Student: The target is the MD-2-related lipid-recognition domain-containing protein from Chironomus.

Target sequence: MAKLISFMILCCISTFIDAQTVTKQCRGFRKLDTTEVSLSNCQKGICKFPRGKTVEVVLKFTPDREIKSLTTNVEANINNIQLPWIGVDGASACNSIFNENGEKVSCPLQAGQRYVYKNRFDVLTIYPRIQTIVHWALKAGRHDLICFEVPVRIV

Starting minibinder: DEQLLERLRKLLKAMDKFEEQLEEKPELDDEEAEIYGPILKQLELKLQELEEIFENGEGSDDEDFQRRAKKYMKKARKKLKKFRKFLENN

Predicted starting complex, target first:
Amino acid sequence: MAKLISFMILCCISTFIDAQTVTKQCRGFRKLDTTEVSLSNCQKGICKFPRGKTVEVVLKFTPDREIKSLTTNVEANINNIQLPWIGVDGASACNSIFNENGEKVSCPLQAGQRYVYKNRFDVLTIYPRIQTIVHWALKAGRHDLICFEVPVRIV
Amino acid sequence: DEQLLERLRKLLKAMDKFEEQLEEKPELDDEEAEIYGPILKQLELKLQELEEIFENGEGSDDEDFQRRAKKYMKKARKKLKKFRKFLENN
């Protein structure tokens, strides 16, 4: 009785696993887990980016060195052409960093401390309605602190 | 600085790839135009952003970097003019 009930409960729990932000690994970087990256409107392995609206991004990271400056690198592949995401690619990330207590902080960031980058970015109405891969990185000079790719449908 | 030059170089690489696609297609149908038009606009907006960074003096004062950045921006502007003419004539 108890063993059969436990088995049935375990099977039901496994069928309720919700969709999270599924990422692809950047070449030359480690695979991120689902706790490190969150984007708005992600379900079933794809994120829907509605034109004329904003998308929220949350990235969690721990620097291995002091970070005096931090920038975003955000690109979309459109028709086999890598295009920078207007309004976010190349922007400073230092004004969008929070510590583990949820308090806003600025650069420099300390090695070994956990930080959260949280921001919103526009999906311009000029963007085509296509499915693509978005490349996302936080860079300190040539060093990537975070890098991932995500399937996106622009709607 | 070197970051500005690298961003300009990447932008030119994207423009070269766009140019290759346009040369393979002497005519565009309506569906192709709906994709290529936005690509051109995005290339224009990014070049404008990088030119503003250069003009605000955030880059190196080194004469070699100044000369190279101006060369890249001039080349990019020439390509955008060519692309705009192609899309307007299609």
């Amino acid at each position: 009785m108890a063993k059969l009930i436990s088995f049935m409960i375990l099977c039901c729990i496994s069928t309720f696993i919700d969709a999270q932000t599924v990422t692809k690994q950047c070449r030359g970087f480690r695979k991120l887990d689902t706790t490190e990256v969150s984007l708005s409107n992600c379900q079933k392995g794809i994120c829907k980016f509605p034109r004329g609206k904003t998308v929220e991004v949350v990235l969690k990271f721990t620097p291995d060195r002091e970070i005096k400056s931090l920038t975003t690198n955000v690109e979309a592949n459109i028709n086999n052409i890598q295009l920078p995401w207007i309004g976010v690619d190349g922007a400073s990330a230092c004004n969008s960093i929070f510590n583990e207590n949820g308090e806003k902080v600025s650069c420099p960031l300390q090695a070994g401390q956990r930080y959260v980058y949280k921001n919103r970015f526009d999906v311009l109405t000029i963007y085509p309605r296509i499915q693509t891969i978005v490349h996302w990185a936080l860079k300190a000079g040539r060093h990537d602190l975070i890098c991932f790719e995500v399937p996106v449908r622009i709607v | 600085d070197e970051q500005l030059l690298e961003r300009l170089r990447k932008l030119l690489k994207a423009m070269d790839k766009f140019e290759e696609q346009l040369e393979e297609k002497p005519e565009l149908d309506d569906e192709e135009a709906e994709i290529y038009g936005p690509i051109l606009k995005q290339l224009e907006l990014k070049l404008q952003e990088l030119e503003e960074i250069f003009e605000n003096g955030e880059g190196s004062d080194d004469e070699d970097f100044q000369r190279r950045a101006k060369k890249y921006m001039k080349k990019a502007r020439k390509k955008l003019k060519k692309f705009r003419k192609f899309l307007e004539n299609n």

All structures and binding outcomes here come from computational prediction, and none is measured in an assay.

What is the predicted effect of Q21T on complex formation?

Tutor: It is predicted to be disfavoured, so the starting design remains the baseline. Q21, in the binder's first helix, hydrogen bonds to the target's N79, backbone included, and rests against I81. Threonine only grazes N79, which also loses its contact with the binder's I35. Although still polar, threonine is probably too short to make glutamine's bonds.

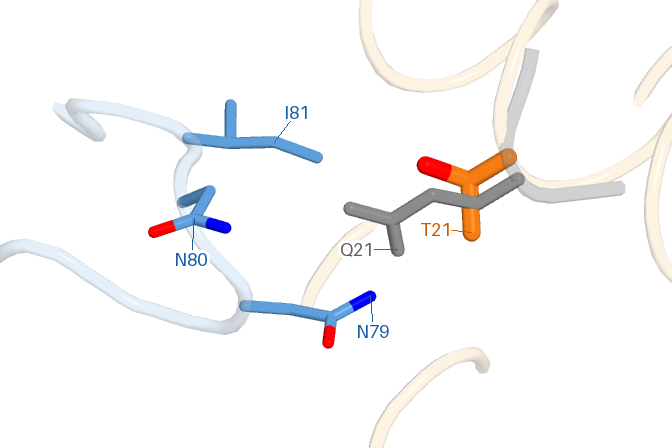
Q21T near the target's N79, N80 and I81, with the old side chain gray, the new one orange and target residues blue. In every panel, a dashed line is a polar contact in that particular model; only those that persist from model to model count as bonds in the text.

Student: Does P38S bind more tightly or more loosely than the baseline?

Tutor: Far more tightly, the model predicts, and it becomes the baseline. P38, in the second helix, lies against P128 in a target loop. Serine keeps that contact and adds a hydrogen bond to the backbone of the target's I126. Proline cannot donate such a bond, so a small donor plausibly anchors this loop better.

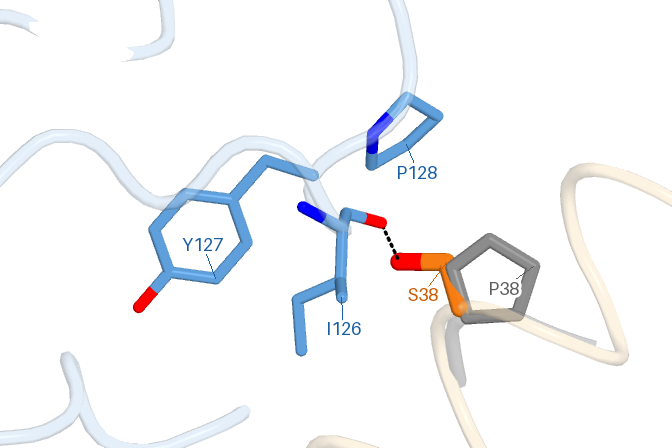
P38S beside the target's I126, Y127 and P128.

Student: Does L43Y bind more tightly than this baseline?

Tutor: No, predicted binding is much weaker. L43, in the second helix, sits against L83 on a target strand. With tyrosine, the model finds no reliable placement for the binder, so its contacts are unknown. A large ring with a polar tip may not fit where two leucines meet.

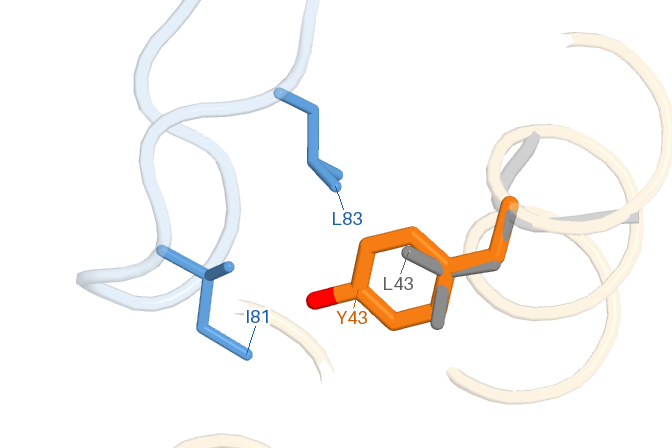
L43Y laid onto the earlier design's pose, near the target's I81 and L83.

Student: After R7E/Y36F, how well does the binder bind?

Tutor: Far less well, by prediction, and how it docks becomes uncertain. In the baseline, R7 in the first helix hydrogen bonds to the backbone of the target's D89 and touches G90, while Y36 in the second helix just brushes N79. Glutamate could be repelled by D89, and phenylalanine lacks tyrosine's hydroxyl, but either substitution could be responsible.

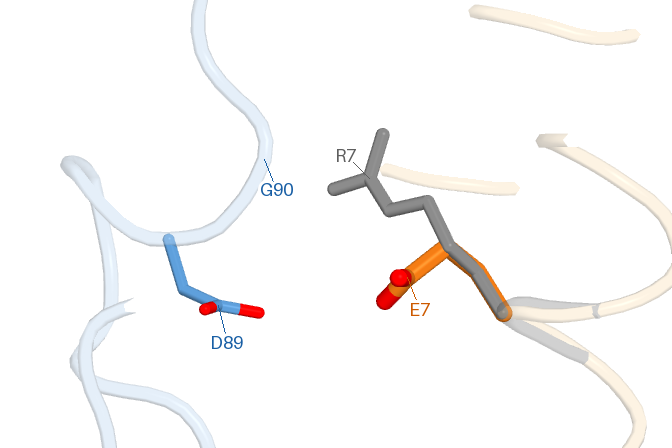
R7E laid onto the earlier design's pose, near the target's D89 and G90.

Student: Does Y36T retain, exceed or fall short of the baseline's binding?

Tutor: It is predicted to fall far short. Tyrosine's faint contact with the target's N79 gives way to no lasting contact, too small a change to explain the drop. Tyrosine may help support the binder's own helices, though that is only an inference.

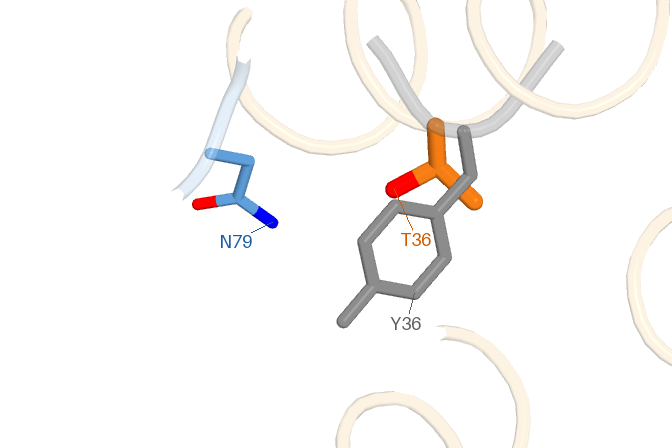
Y36T near the target's N79.

Student: What does R7Q/Q42M do to complex formation?

Tutor: Complex formation is predicted to be favoured, and this design, which also carries S38, becomes the baseline. In the second helix, Q42 contacts only the target's Y127, whereas methionine reaches I78 and L83 too. Q7 gives up arginine's hydrogen bond and merely skims D89 and G90. The binder's L45 also gains contact with I126, while its I35 eases away from N79.

A flexible, nonpolar methionine filling a hydrophobic patch is the likelier explanation, but neither substitution appears alone, so the credit is uncertain.

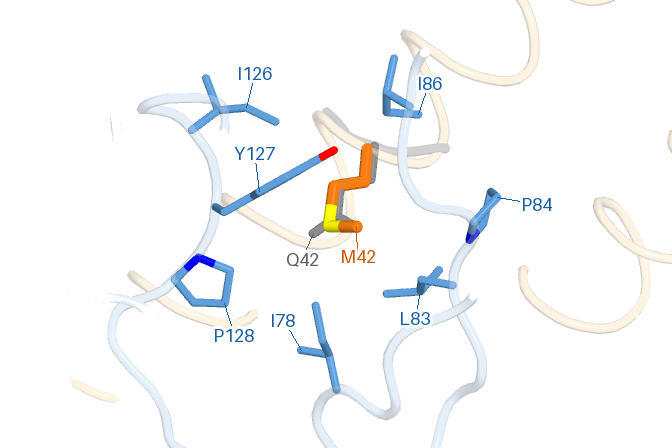
Q42M among target residues including I78, L83 and Y127.

Student: Is binding tighter or looser with K10R?

Tutor: Neither; predicted binding is about the same, and the baseline stays. K10, in the first helix, forms a salt bridge with E75 on a target strand. Arginine keeps the positive charge but makes only glancing contacts with N73, E75 and D89, at no evident cost.

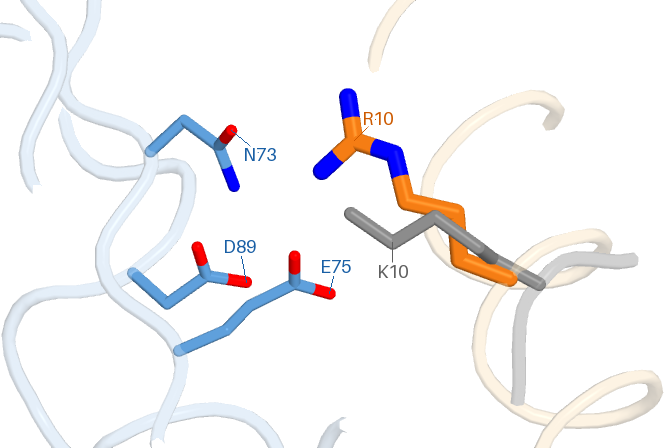
K10R near the target's N73, E75 and D89.

Student: Does K10R/E55D bind more tightly than the baseline?

Tutor: No, predicted binding is essentially unchanged. Here R10 forms salt bridges with the target's E75 and D89, and the binder's Q3 settles against T71. Position 55, in the second helix, has no sustained target contact with either acid. The added salt bridge may be worth little because water competes for exposed charges.

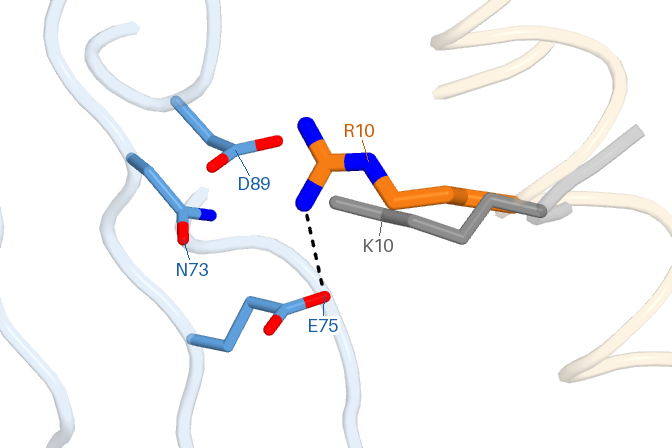
K10R from the K10R/E55D design, with the target's N73, E75 and D89.

Student: How well does it bind after E55D alone?

Tutor: Probably about as well as before, going by the prediction. Aspartate shortens the side chain and keeps its charge, and neither residue engages the target. This also suggests that E55D hides no gain from arginine in the previous design.

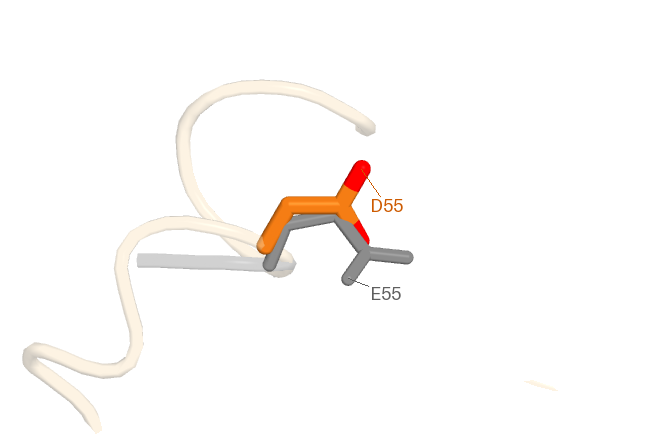
E55D, with no target residue close enough to be drawn.

Student: Does L50I/N90Q retain, exceed or fall short of the baseline's binding?

Tutor: It is expected to retain it. The binder's L50 is in the second helix and its N90 is at the chain's end. Both substitutions preserve the side chain's character, and neither position holds a contact with the target before or after.

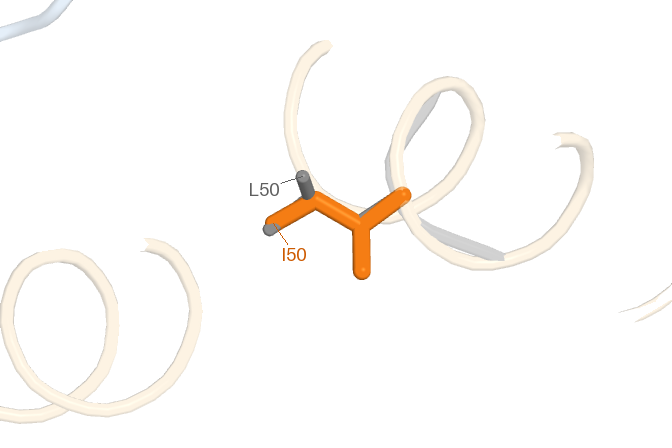
L50I, with no target residue near enough to show.

Student: What is the outcome of K10R/I35L for complex formation?

Tutor: It is predicted to be unaffected. R10 again pairs with the target's E75 and D89. In the second helix, I35 lightly touches I78, N79 and P128, while leucine sits more firmly against N79 and P128. These closer contacts bring no apparent advantage.

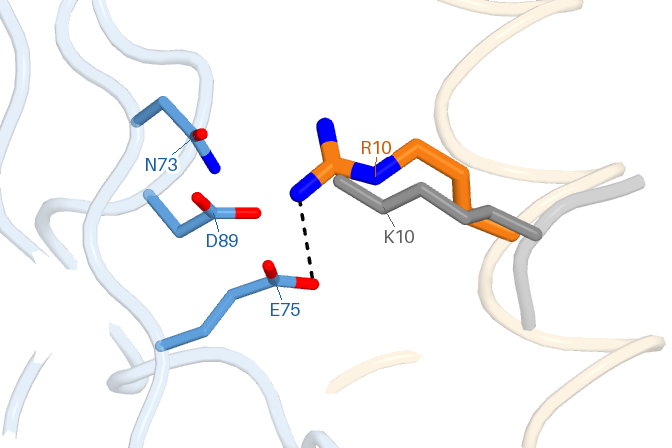
K10R from the K10R/I35L design, with the target's N73, E75 and D89.

Student: Does K41M bind more tightly or more loosely?

Tutor: Neither, according to the model. Lysine and methionine at this second-helix position both lean on the target's I126. Lysine's hydrocarbon stem probably already supplies the nonpolar surface that methionine offers, with the charge mattering little.

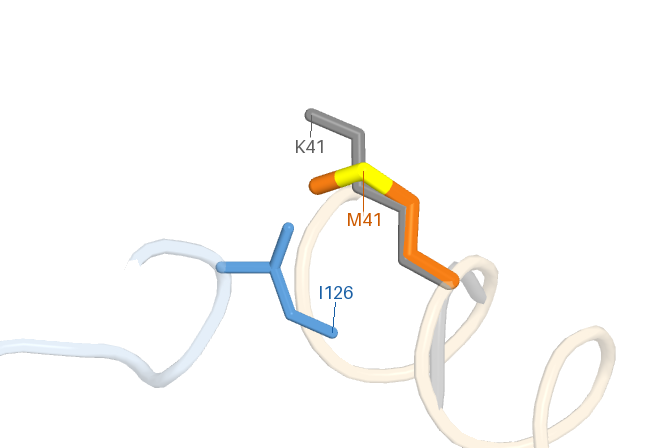
K41M beside the target's I126.

Student: Does D64E bind more tightly than the baseline?

Tutor: No, computed binding is essentially the same. Position 64 is in the binder's third helix, away from the target, so lengthening the acid neither makes nor breaks an interface contact.

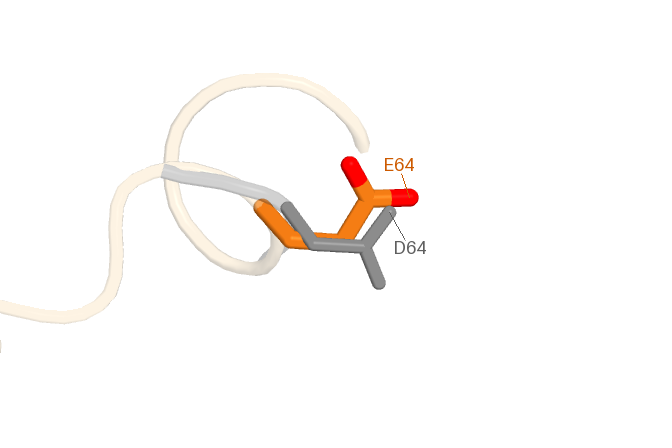
D64E, with no target residue within drawing range.

Student: After K10R/L40F, how well does it bind?

Tutor: About as well as before, by prediction. R10 forms salt bridges with the target's E75 and D89, while position 40, in the second helix, has no persistent target contact as leucine or phenylalanine. The binder seems to accommodate the ring without benefit.

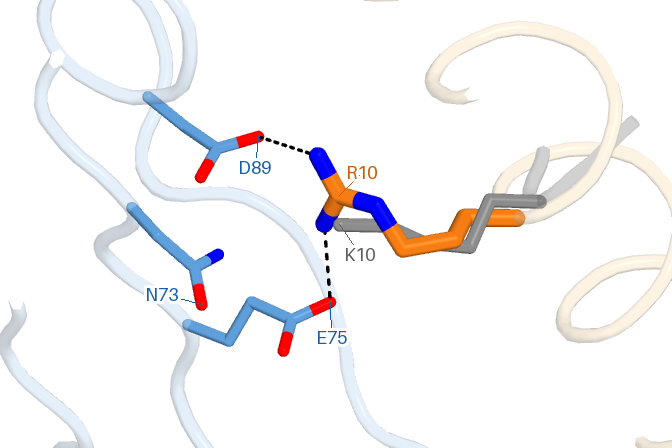
K10R from the K10R/L40F design, with the target's N73, E75 and D89.

Student: Does E34W/K46P retain, exceed or fall short of the baseline's binding?

Tutor: It is predicted to fall short. Both positions are in the second helix. E34 has no stable target contact, and tryptophan gains one with P128; the binder's I39 also picks up I81. However, K46 lies across the target's P84 and I86 and hydrogen bonds to the backbone of D89, whereas proline keeps only I86. Those losses, along with proline's tendency to disrupt a helix, are the likely cause, though tryptophan's share cannot be separated.

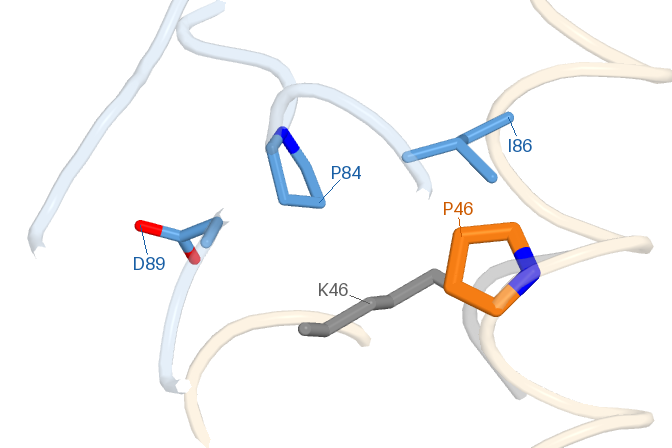
K46P near the target's P84, I86 and D89.

Student: What is the effect of I39L/E49M on complex formation?

Tutor: It is predicted to be disfavoured. In the second helix, L39 contacts the target's I78 and L83 just as isoleucine does. E49 skims I86, G87 and D89, while methionine rests on I86. Elsewhere, the binder's Y36 gains a hydrogen bond to N79 and M42 reaches I126, but K46 loses its bond to the D89 backbone. That loss recurs from the previous design and may matter, although neither substitution can be singled out.

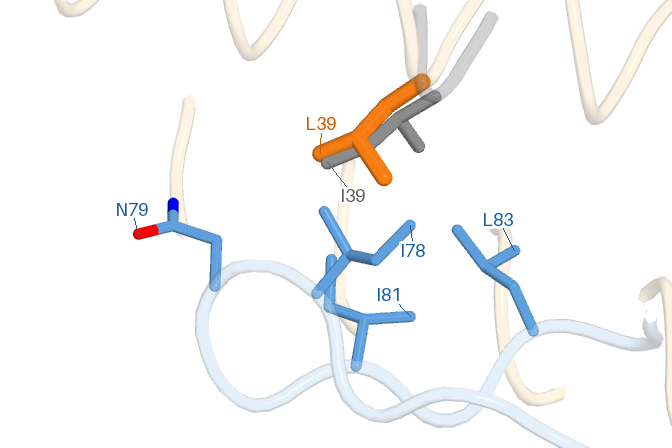
I39L near the target's I78, N79, I81 and L83.

Student: Which design is best overall?

Tutor: The one carrying R7Q/P38S/Q42M. It is predicted to bind far better than the start, with a confidently modelled interface.

Final sequence: DEQLLEQLRKLLKAMDKFEEQLEEKPELDDEEAEIYGSILKMLELKLQELEEIFENGEGSDDEDFQRRAKKYMKKARKKLKKFRKFLENN

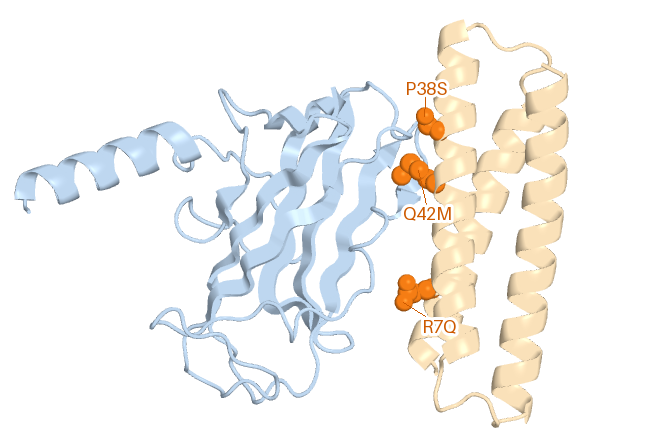
The final complex, with the target pale blue, the binder pale orange and side chains that differ from the start as orange spheres.

Student: What does this target want from a binder?

Tutor: The predictions favour a nonpolar centre on the binder's second helix, with I39, M42 and L43 covering the target's I78, L83 and Y127. Around it, the binder's K17 and F18 meet I81, L45 meets I86 and I126, and either lysine or methionine at 41 meets I126.

They also favour hydrogen bonds to the target's backbone: a small serine at 38 for I126, a long glutamine at 21 for N79 and, less certainly, lysine at 46 for D89. Lysine or arginine serves at 10, opposite E75, and tyrosine is best kept at 36 despite its slight contact.

They argue against tyrosine at 43 and threonine at 21 or 36. Glutamate at 7 and proline at 46 are suspect, though each appears only alongside another substitution. Extra salt bridges at 10 and conservative substitutions away from the interface offer no predicted gain.